Scientist: The target is a bacterial HEPN domain-containing protein.

Target sequence: MNARDEVTYRLALSEGFLTEAEQDVTLRRWRSCVDNSQLSVENAGKAVLAVFGVTPRTHDPARELAGVLRRGSVPTAVREVLTSMLADLLALGPQEHFMTDYGDETQYALPWDLFDQASAEDAIAAARRSLATARDATDAVRRWQEQQASTTAEANAARESPPTARSAATERSDER

Starting minibinder sequence: MEKTFKERLLEFMSDRKEMMSEFVKDTGDEELKKELEKAFKDFKKKGDYKTLKKLQKVFREVVFDYAKKMQ

The predicted pose of the binder on its target:
């Protein structure tokens, strides 16, 4: 399995959970909407990490995203993407899953009583934003990677192709 | 003995608080540091949904503050 397949898989999962969250909103299922939105945001975050070659060993992509953000050598546009996604993961992460499953045990509050329409609307907005951002980021990085591969191939061809020889360094297109 | 759900949530939020503390350390924002510590202390004491959401709101403030200051 490679990073391209991981990105595609995670974006598909994120979209699937967002689709369920959209249905939950129309059915006034606030708890389910929050739960599905959290899963959508989580998978969108994992898709972005996969683009940077980071395979999360945990179910919490926020740690890895925070690490990428703090390393300090990413372009401004990438930092904005990571900041937005990290903020959404912190507001709508696995900790929400604890509450959607069990409610607030300290107050004996049922999960269905903790979440309302405003909660669901906030959650699904985060999911919509996260998926859209993840798609834009993965497309941008893919184009950048293709540009780097083309530049490398041109350099290799120029170096390895004496004037009297065919360009042996010219190869099929690289999708990596 | 297995950890309770409450203990697992506290461990998770403690890890998140440590992560946010690193961001605040990098920016040097003492007021936000105090806000983060207070929100975490309140959550650790009560562990209810209200203090959880307040702590999460502070986490968002820390991240946006970091992005603004550490471009």
């Amino acid at each position: 399995m490679n990073a391209r397949d991981e990105v595609t898989y995670r974006l598909a999962l994120s979209e699937g959970f967002l689709t369920e969250a959209e249905q939950d909103v129309t059915l006034r299922r606030w708890r389910s909407c929050v739960d599905n939105s959290q899963l959508s945001v989580e998978n969108a975050g994992k898709a972005v990490l996969a683009v940077f070659g980071v395979t999360p060993r945990t179910h919490d992509p926020a740690r890895e995203l925070a690490g990428v953000l703090r390393r300090g050598s990413v372009p401004t546009a990438v930092r904005e993407v990571l900041t937005s996604m990290l903020a959404d993961l912190l507001a709508l992460g696995p900790q929400e899953h604890f509450m959607t499953d069990y409610g607030d045990e300290t107050q004996y509050a049922l999960p269905w009583d903790l979440f309302d329409q405003a909660s669901a609307e906030d959650a699904i907005a985060a999911a919509r934003r996260s998926l859209a951002t993840a798609r834009d980021a993965t497309d941008a990085v893919r184009r950048w990677q293709e540009q780097q591969a083309s530049t490398t191939a041109e350099a290799n061809a120029a170096r390895e192709s004496p004037p009297t020889a065919r360009s042996a360094a010219t190869e099929r297109s690289d999708e990596r | 003995m297995e950890k309770t759900f409450k203990e697992r949530l506290l461990e998770f939020m403690s890890d998140r608080k440590e992560m946010m503390s690193e961001f605040v350390k990098d920016t040097g924002d003492e007021e936000l540091k105090k806000e983060l510590e207070k929100a975490f202390k309140d959550f650790k004491k009560k562990g209810d949904y209200k203090t959880l959401k307040k702590l999460q709101k502070v986490f968002r403030e820390v991240v946006f503050d970091y992005a603004k200051k550490m471009q």

Colleague: All structures and outcomes here are computed predictions, not experimental measurements.

Scientist: Does Y49A, in the binder's helix 3, improve binding to the target?

Colleague: No, it makes predicted binding worse, so the starting design remains the running best. The tyrosine lies against target M99, D104, L114 and F115. Alanine keeps only the backbone hydrogen bond to D104, and binder K53 loses its salt bridge to target E96. A methyl group is probably too small to cover this largely hydrophobic patch.

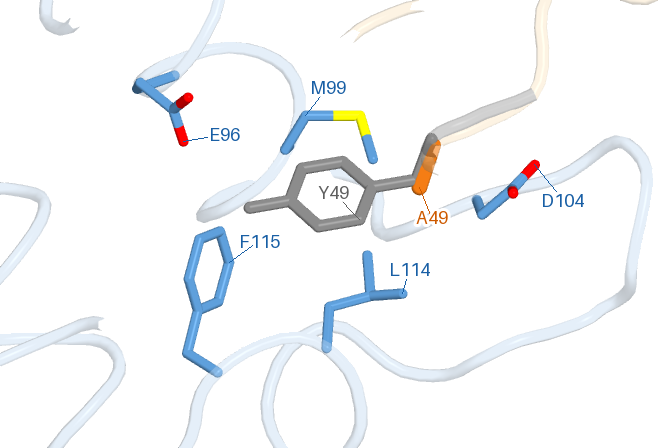
Y49A beside target E96, M99, D104, L114 and F115, with the old side chain in gray, the new one in orange and target residues in blue. Throughout, dashed lines are the polar contacts of just the one model drawn; some don't hold up in repeat predictions, and the text doesn't count them.

Scientist: Is R16V, in helix 1, expected to increase the binder's affinity?

Colleague: No; little change is expected, and it isn't kept. Arginine forms a salt bridge with target D60 and hydrogen bonds with Q95 and the L89 backbone. Valine retains only the contact with target L90. Those polar bonds may bring little net benefit, since polar groups must shed water to form them.

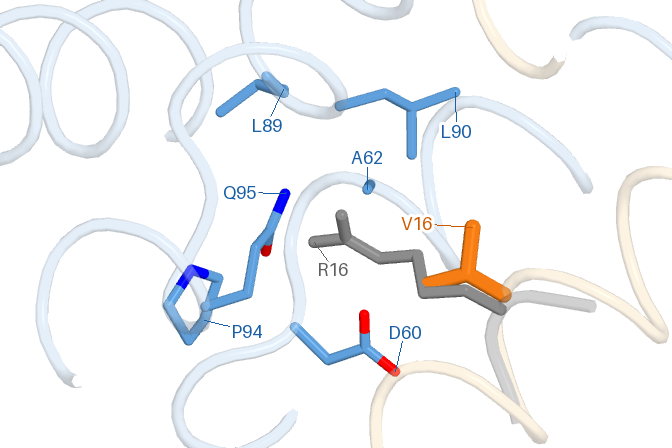
R16V with target D60, L89, L90 and Q95.

Scientist: Predict the consequence of F12V/M19I, both in helix 1, for target engagement.

Colleague: Probably stronger engagement, and this becomes the running best. Binder F12 reaches target D60, P94, Q95 and F98, whereas valine meets just F98. Isoleucine keeps methionine's contact with target R63 but drops A62 and A66. Meanwhile, binder E18 gains a salt bridge to target R63, and binder L52 reaches target Q95. The shorter side chains may let their neighbors settle better, though neither mutation can be credited alone.

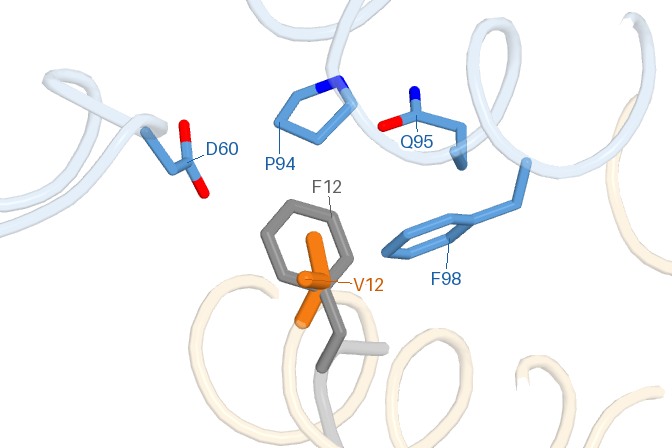
F12V with target D60, P94, Q95 and F98.

Scientist: Quick sanity check on F23E/K53Y, in helices 1 and 3: gain, loss, or wash?

Colleague: A large predicted loss, so both are dropped. Beforehand, binder F23 rests against target A66, R70 and L86, and binder K53 pairs with target E96. The mutant can't be placed reliably on the target, so its contacts are unknown. Putting a charge on a mostly nonpolar surface is a plausible cause, but K53Y also removes a salt bridge.

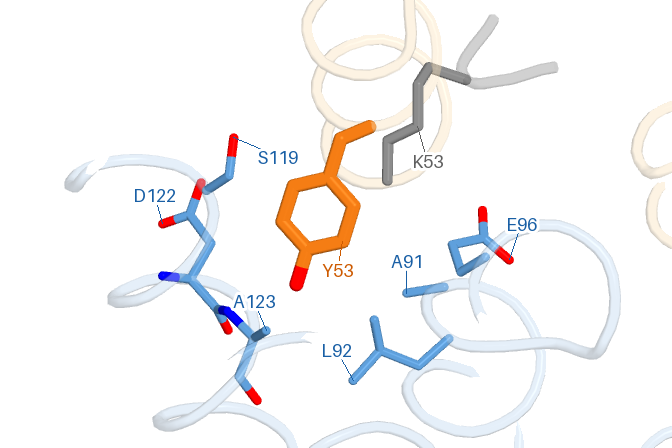
K53Y with target A91, L92, E96, S119, D122 and A123.

Scientist: Does R60K/F64L, in helix 3, improve binding?

Colleague: No, modelled binding gets worse, and the running best stands. Binder R60 hydrogen-bonds to the target's A87 backbone, pairs with D88 and touches A91, while binder F64 covers target T83 and A87. Lysine only grazes A87, and leucine hardly reaches T83 or A87. Preserving charge and hydrophobicity apparently isn't enough when reach and shape change, but this round doesn't separate the mutations.

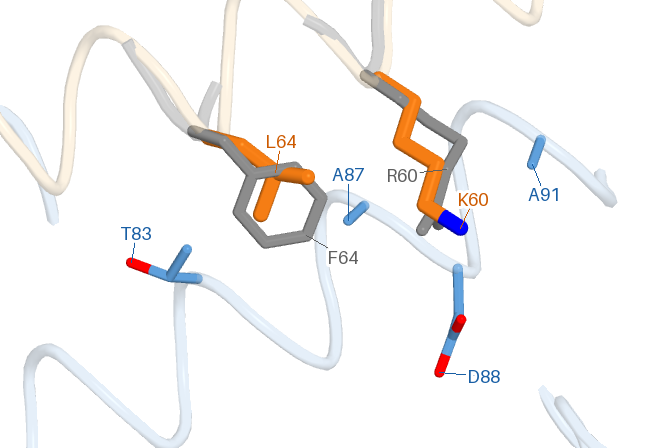
R60K/F64L with target T83, A87, D88 and A91.

Scientist: Is F5W, early in helix 1, expected to increase affinity?

Colleague: No; it's expected to stay about the same, so F5 remains. Tryptophan keeps the contacts with target F98, Y102 and E105 and adds a hydrogen bond to E105, which also pairs with binder K6. However, binder D48 now sits near the like-charged target D104. These effects may cancel, or the new bonds may simply be worth little.

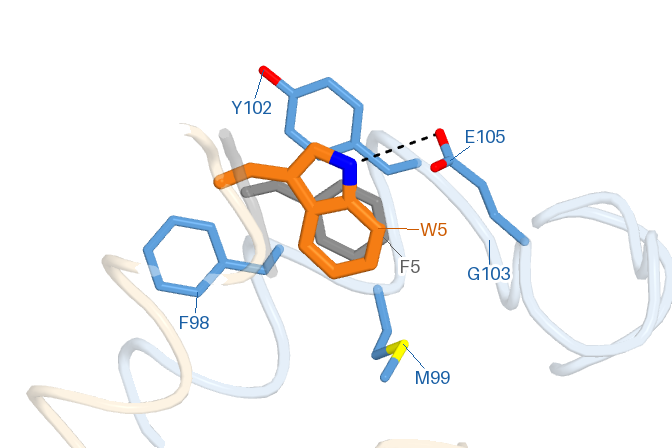
F5W with target F98, Y102 and E105.

Scientist: What do you predict for engagement with D15V/F64S, in helices 1 and 3?

Colleague: Probably weaker engagement, so neither carries forward. Valine gives up the salt bridge between binder D15 and target R63. Serine makes no lasting contact where the phenylalanine ring covered target T83 and A87. Either loss could account for the result.

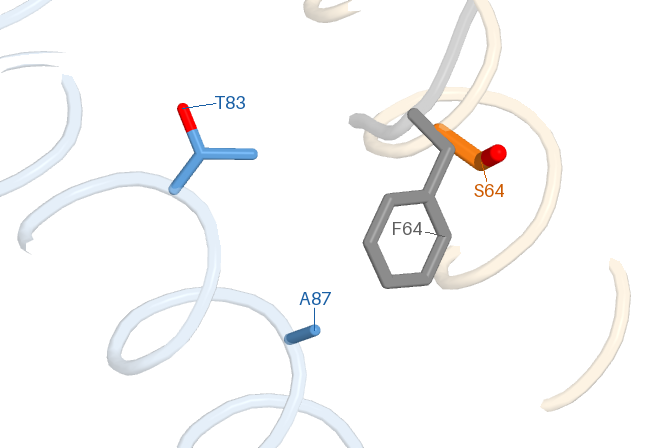
F64S with target T83 and A87.

Scientist: Quick check on Q56K, in helix 3: gain, loss, or wash?

Colleague: A predicted wash, and it isn't adopted. Glutamine lies against target Q95 and hydrogen-bonds to E96. Lysine keeps Q95, forms a salt bridge with E96, and adds contact and a backbone hydrogen bond with target A91. But binder K53 loses its own bridge to E96, so one lysine may merely be standing in for another.

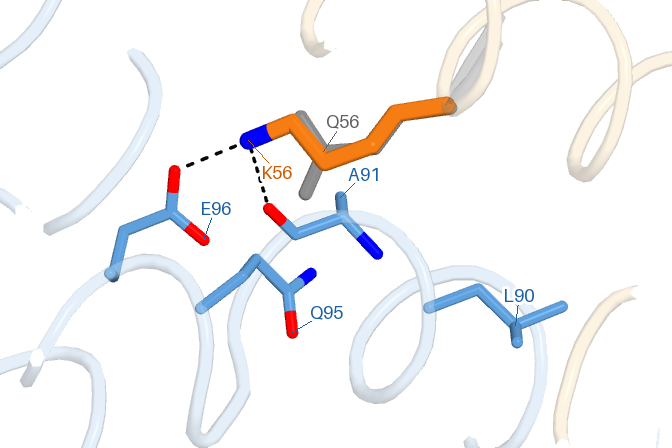
Q56K with target A91, Q95 and E96.

Scientist: Does Q56I, at the same position, improve binding?

Colleague: Yes, it's predicted to, and it joins the running best. Isoleucine forfeits the hydrogen bond to target E96 but sits against both A91 and Q95, and binder Y49 gains contact with E96. Since lysine also reaches A91 without helping, the advantage may lie in filling this spot with a compact, nonpolar side chain.

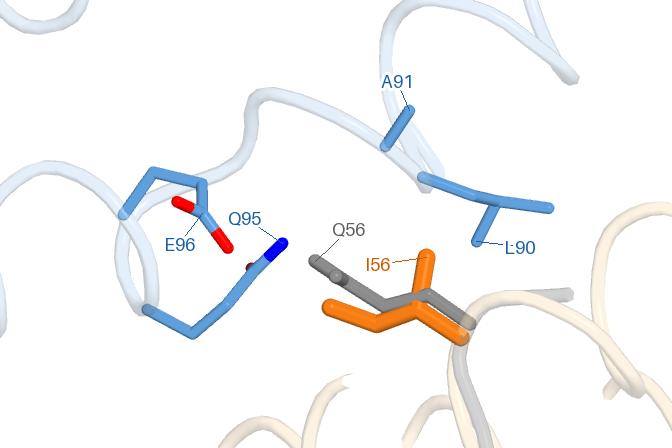
Q56I with target A91, Q95 and E96.

Scientist: Is D15N, in helix 1, expected to increase affinity?

Colleague: No; a decrease is expected, so D15 stays. Asparagine has nearly the same shape but no charge, and the salt bridge to target R63 fades to a glancing contact. Binder Y49 also loses touch with target E96. The negative charge seems to matter here, which fits the earlier round containing D15V.

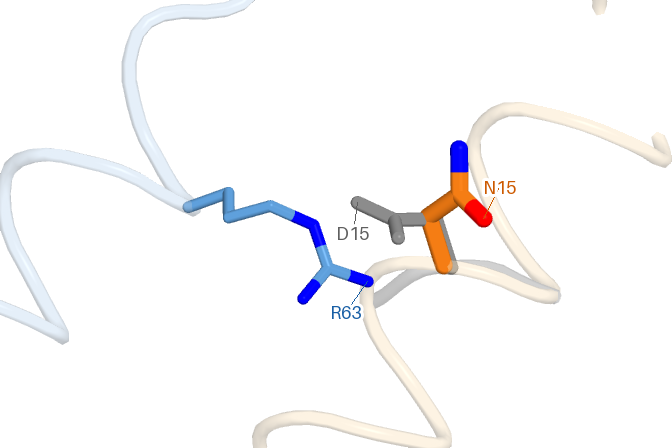
D15N with target R63.

Scientist: Predict the consequence of F5M/A67G, in helices 1 and 3, for engagement.

Colleague: Probably no real change, and the running best is unaltered. Methionine holds on to target F98 and Y102 but loses E105. Glycine only skims target R79 and T83, where alanine rested on T83, though binder V63 now reaches that threonine. Both ends of the interface appear fairly tolerant.

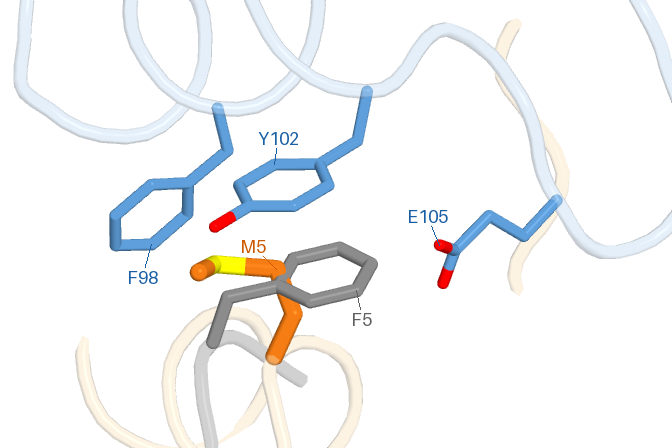
F5M with target F98, Y102 and E105.

Scientist: And D48K, in the loop before helix 3: gain, loss, or wash?

Colleague: A predicted loss, so D48 is retained. Aspartate only brushes target D104, T106 and Q107, while lysine makes fuller contact with Q107. One might expect a positive charge to help near D104, so the contacts don't explain this result.

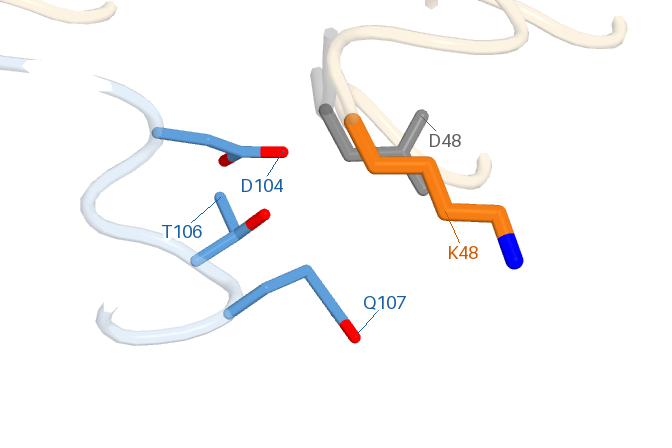
D48K with target D104, T106 and Q107.

Scientist: Does R16F/R60Q, in helices 1 and 3, improve binding?

Colleague: Yes, in the prediction, and the pair enters the running best. Phenylalanine gives up arginine's salt bridge to target D60 and its hydrogen bonds, and lies against target A62 and L90. Glutamine keeps the contact and backbone hydrogen bond with target A87 but loses the D88 salt bridge. Binder L9 also gains target M99, and binder V63 gains target T83. The ring may suit the nonpolar surface around L90, while glutamine preserves a bond that lysine lacked. Neither mutation appears alone, so their shares are unknown.

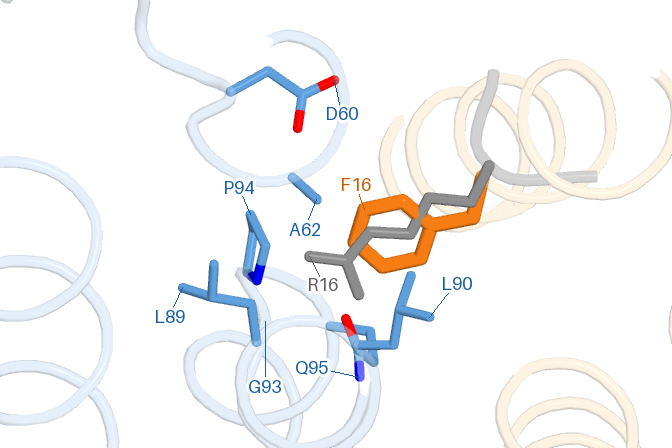
R16F with target D60, A62, L89, L90 and Q95.

Scientist: Is R8Q/Q71E, in helix 1 and at the binder's C-terminus, expected to increase affinity?

Colleague: No; no clear change is expected, and the pair is left out. Glutamine leans on target F98 just as arginine does, suggesting that this contact needs no charge. Binder Q71 has only marginal contact with target R79, and glutamate ends up near the like-charged target E80, perhaps at little cost on a chain end.

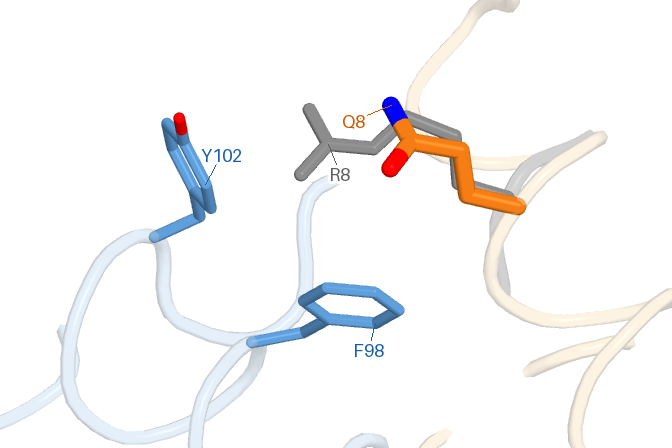
R8Q with target F98 and Y102.

Scientist: What is the predicted effect of D26E, in helix 1, on engagement?

Colleague: Probably next to none, so D26 stays. Both acids form a salt bridge with target R70, whose flexible side chain can presumably accommodate either length.

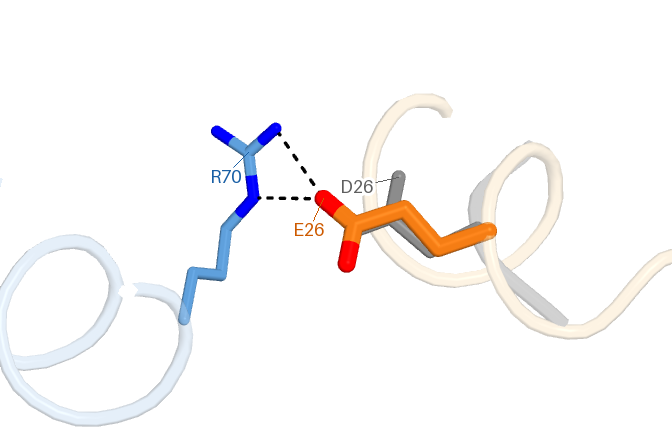
D26E with target R70.

Scientist: Quick sanity check on V12I, in helix 1: gain, loss, or wash?

Colleague: A wash by prediction, so valine stays. In the running best, binder V12 touches target P94 and F98. Isoleucine trades F98 for Q95, while binder I56 shifts from target Q95 to L90. Contacts seem to be redistributed without net benefit.

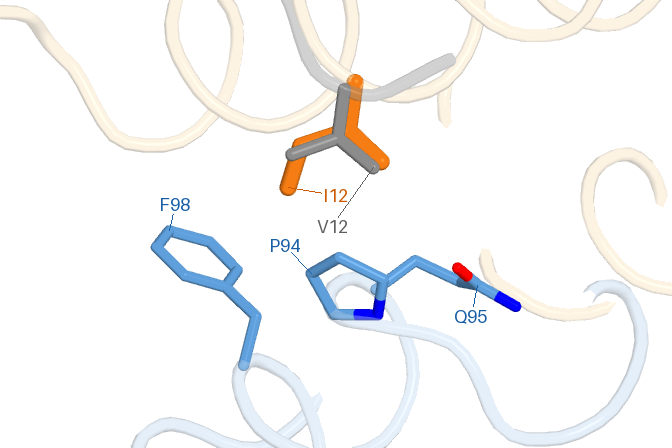
V12I with target P94, Q95 and F98.

Scientist: Which design is best overall?

Colleague: The one carrying F12V/R16F/M19I/Q56I/R60Q. It is predicted to be far better than the start, and its interface is modelled with confidence.

Final sequence: MEKTFKERLLEVMSDFKEIMSEFVKDTGDEELKKELEKAFKDFKKKGDYKTLKKLIKVFQEVVFDYAKKMQ

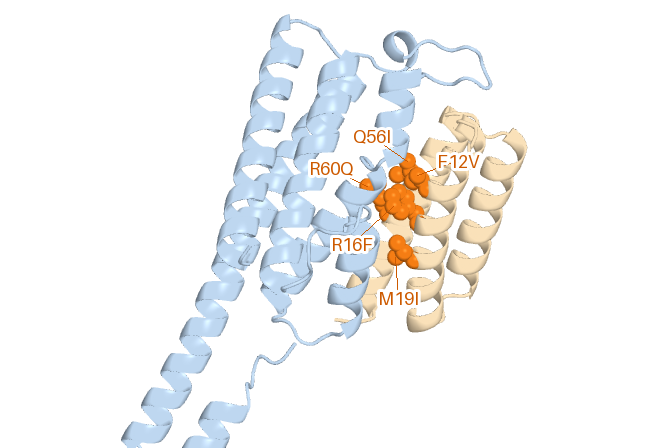
The whole final complex, with the target in pale blue, the binder in pale orange and side chains that differ from the start as orange spheres.

Scientist: So what does this target want from a binder?

Colleague: The predictions favor well-fitted nonpolar side chains along helices 1 and 3. Keep a large residue like binder Y49 against target M99, L114 and F115, and a compact hydrophobic one at binder 56 against target A91 and Q95. Paired mutations give less direct support for aromatic rings at binder 16, 23 and 64, facing target L90, L86 and A87 respectively. They likewise support branched residues at binder 12 and 19, and a side chain at binder 60 that can hydrogen-bond to the target's A87 backbone.

Charge is favored selectively. Binder 15 does best as an acid, probably because of target R63, although in the final model that arginine pairs with binder E18 and binder D15 lies near target D60. Binder E22 and D26 pair with target R70, whereas the salt bridges to target D60 and D88 appear dispensable.

The predictions argue against shrinking binder Y49, neutralizing D15 or putting lysine at 48, and against R60K/F64L, D15V/F64S and especially F23E/K53Y. Binder positions 5, 8, 26, 67 and 71 tolerate the mutations tried, but with no predicted gain, even when F5W adds a hydrogen bond.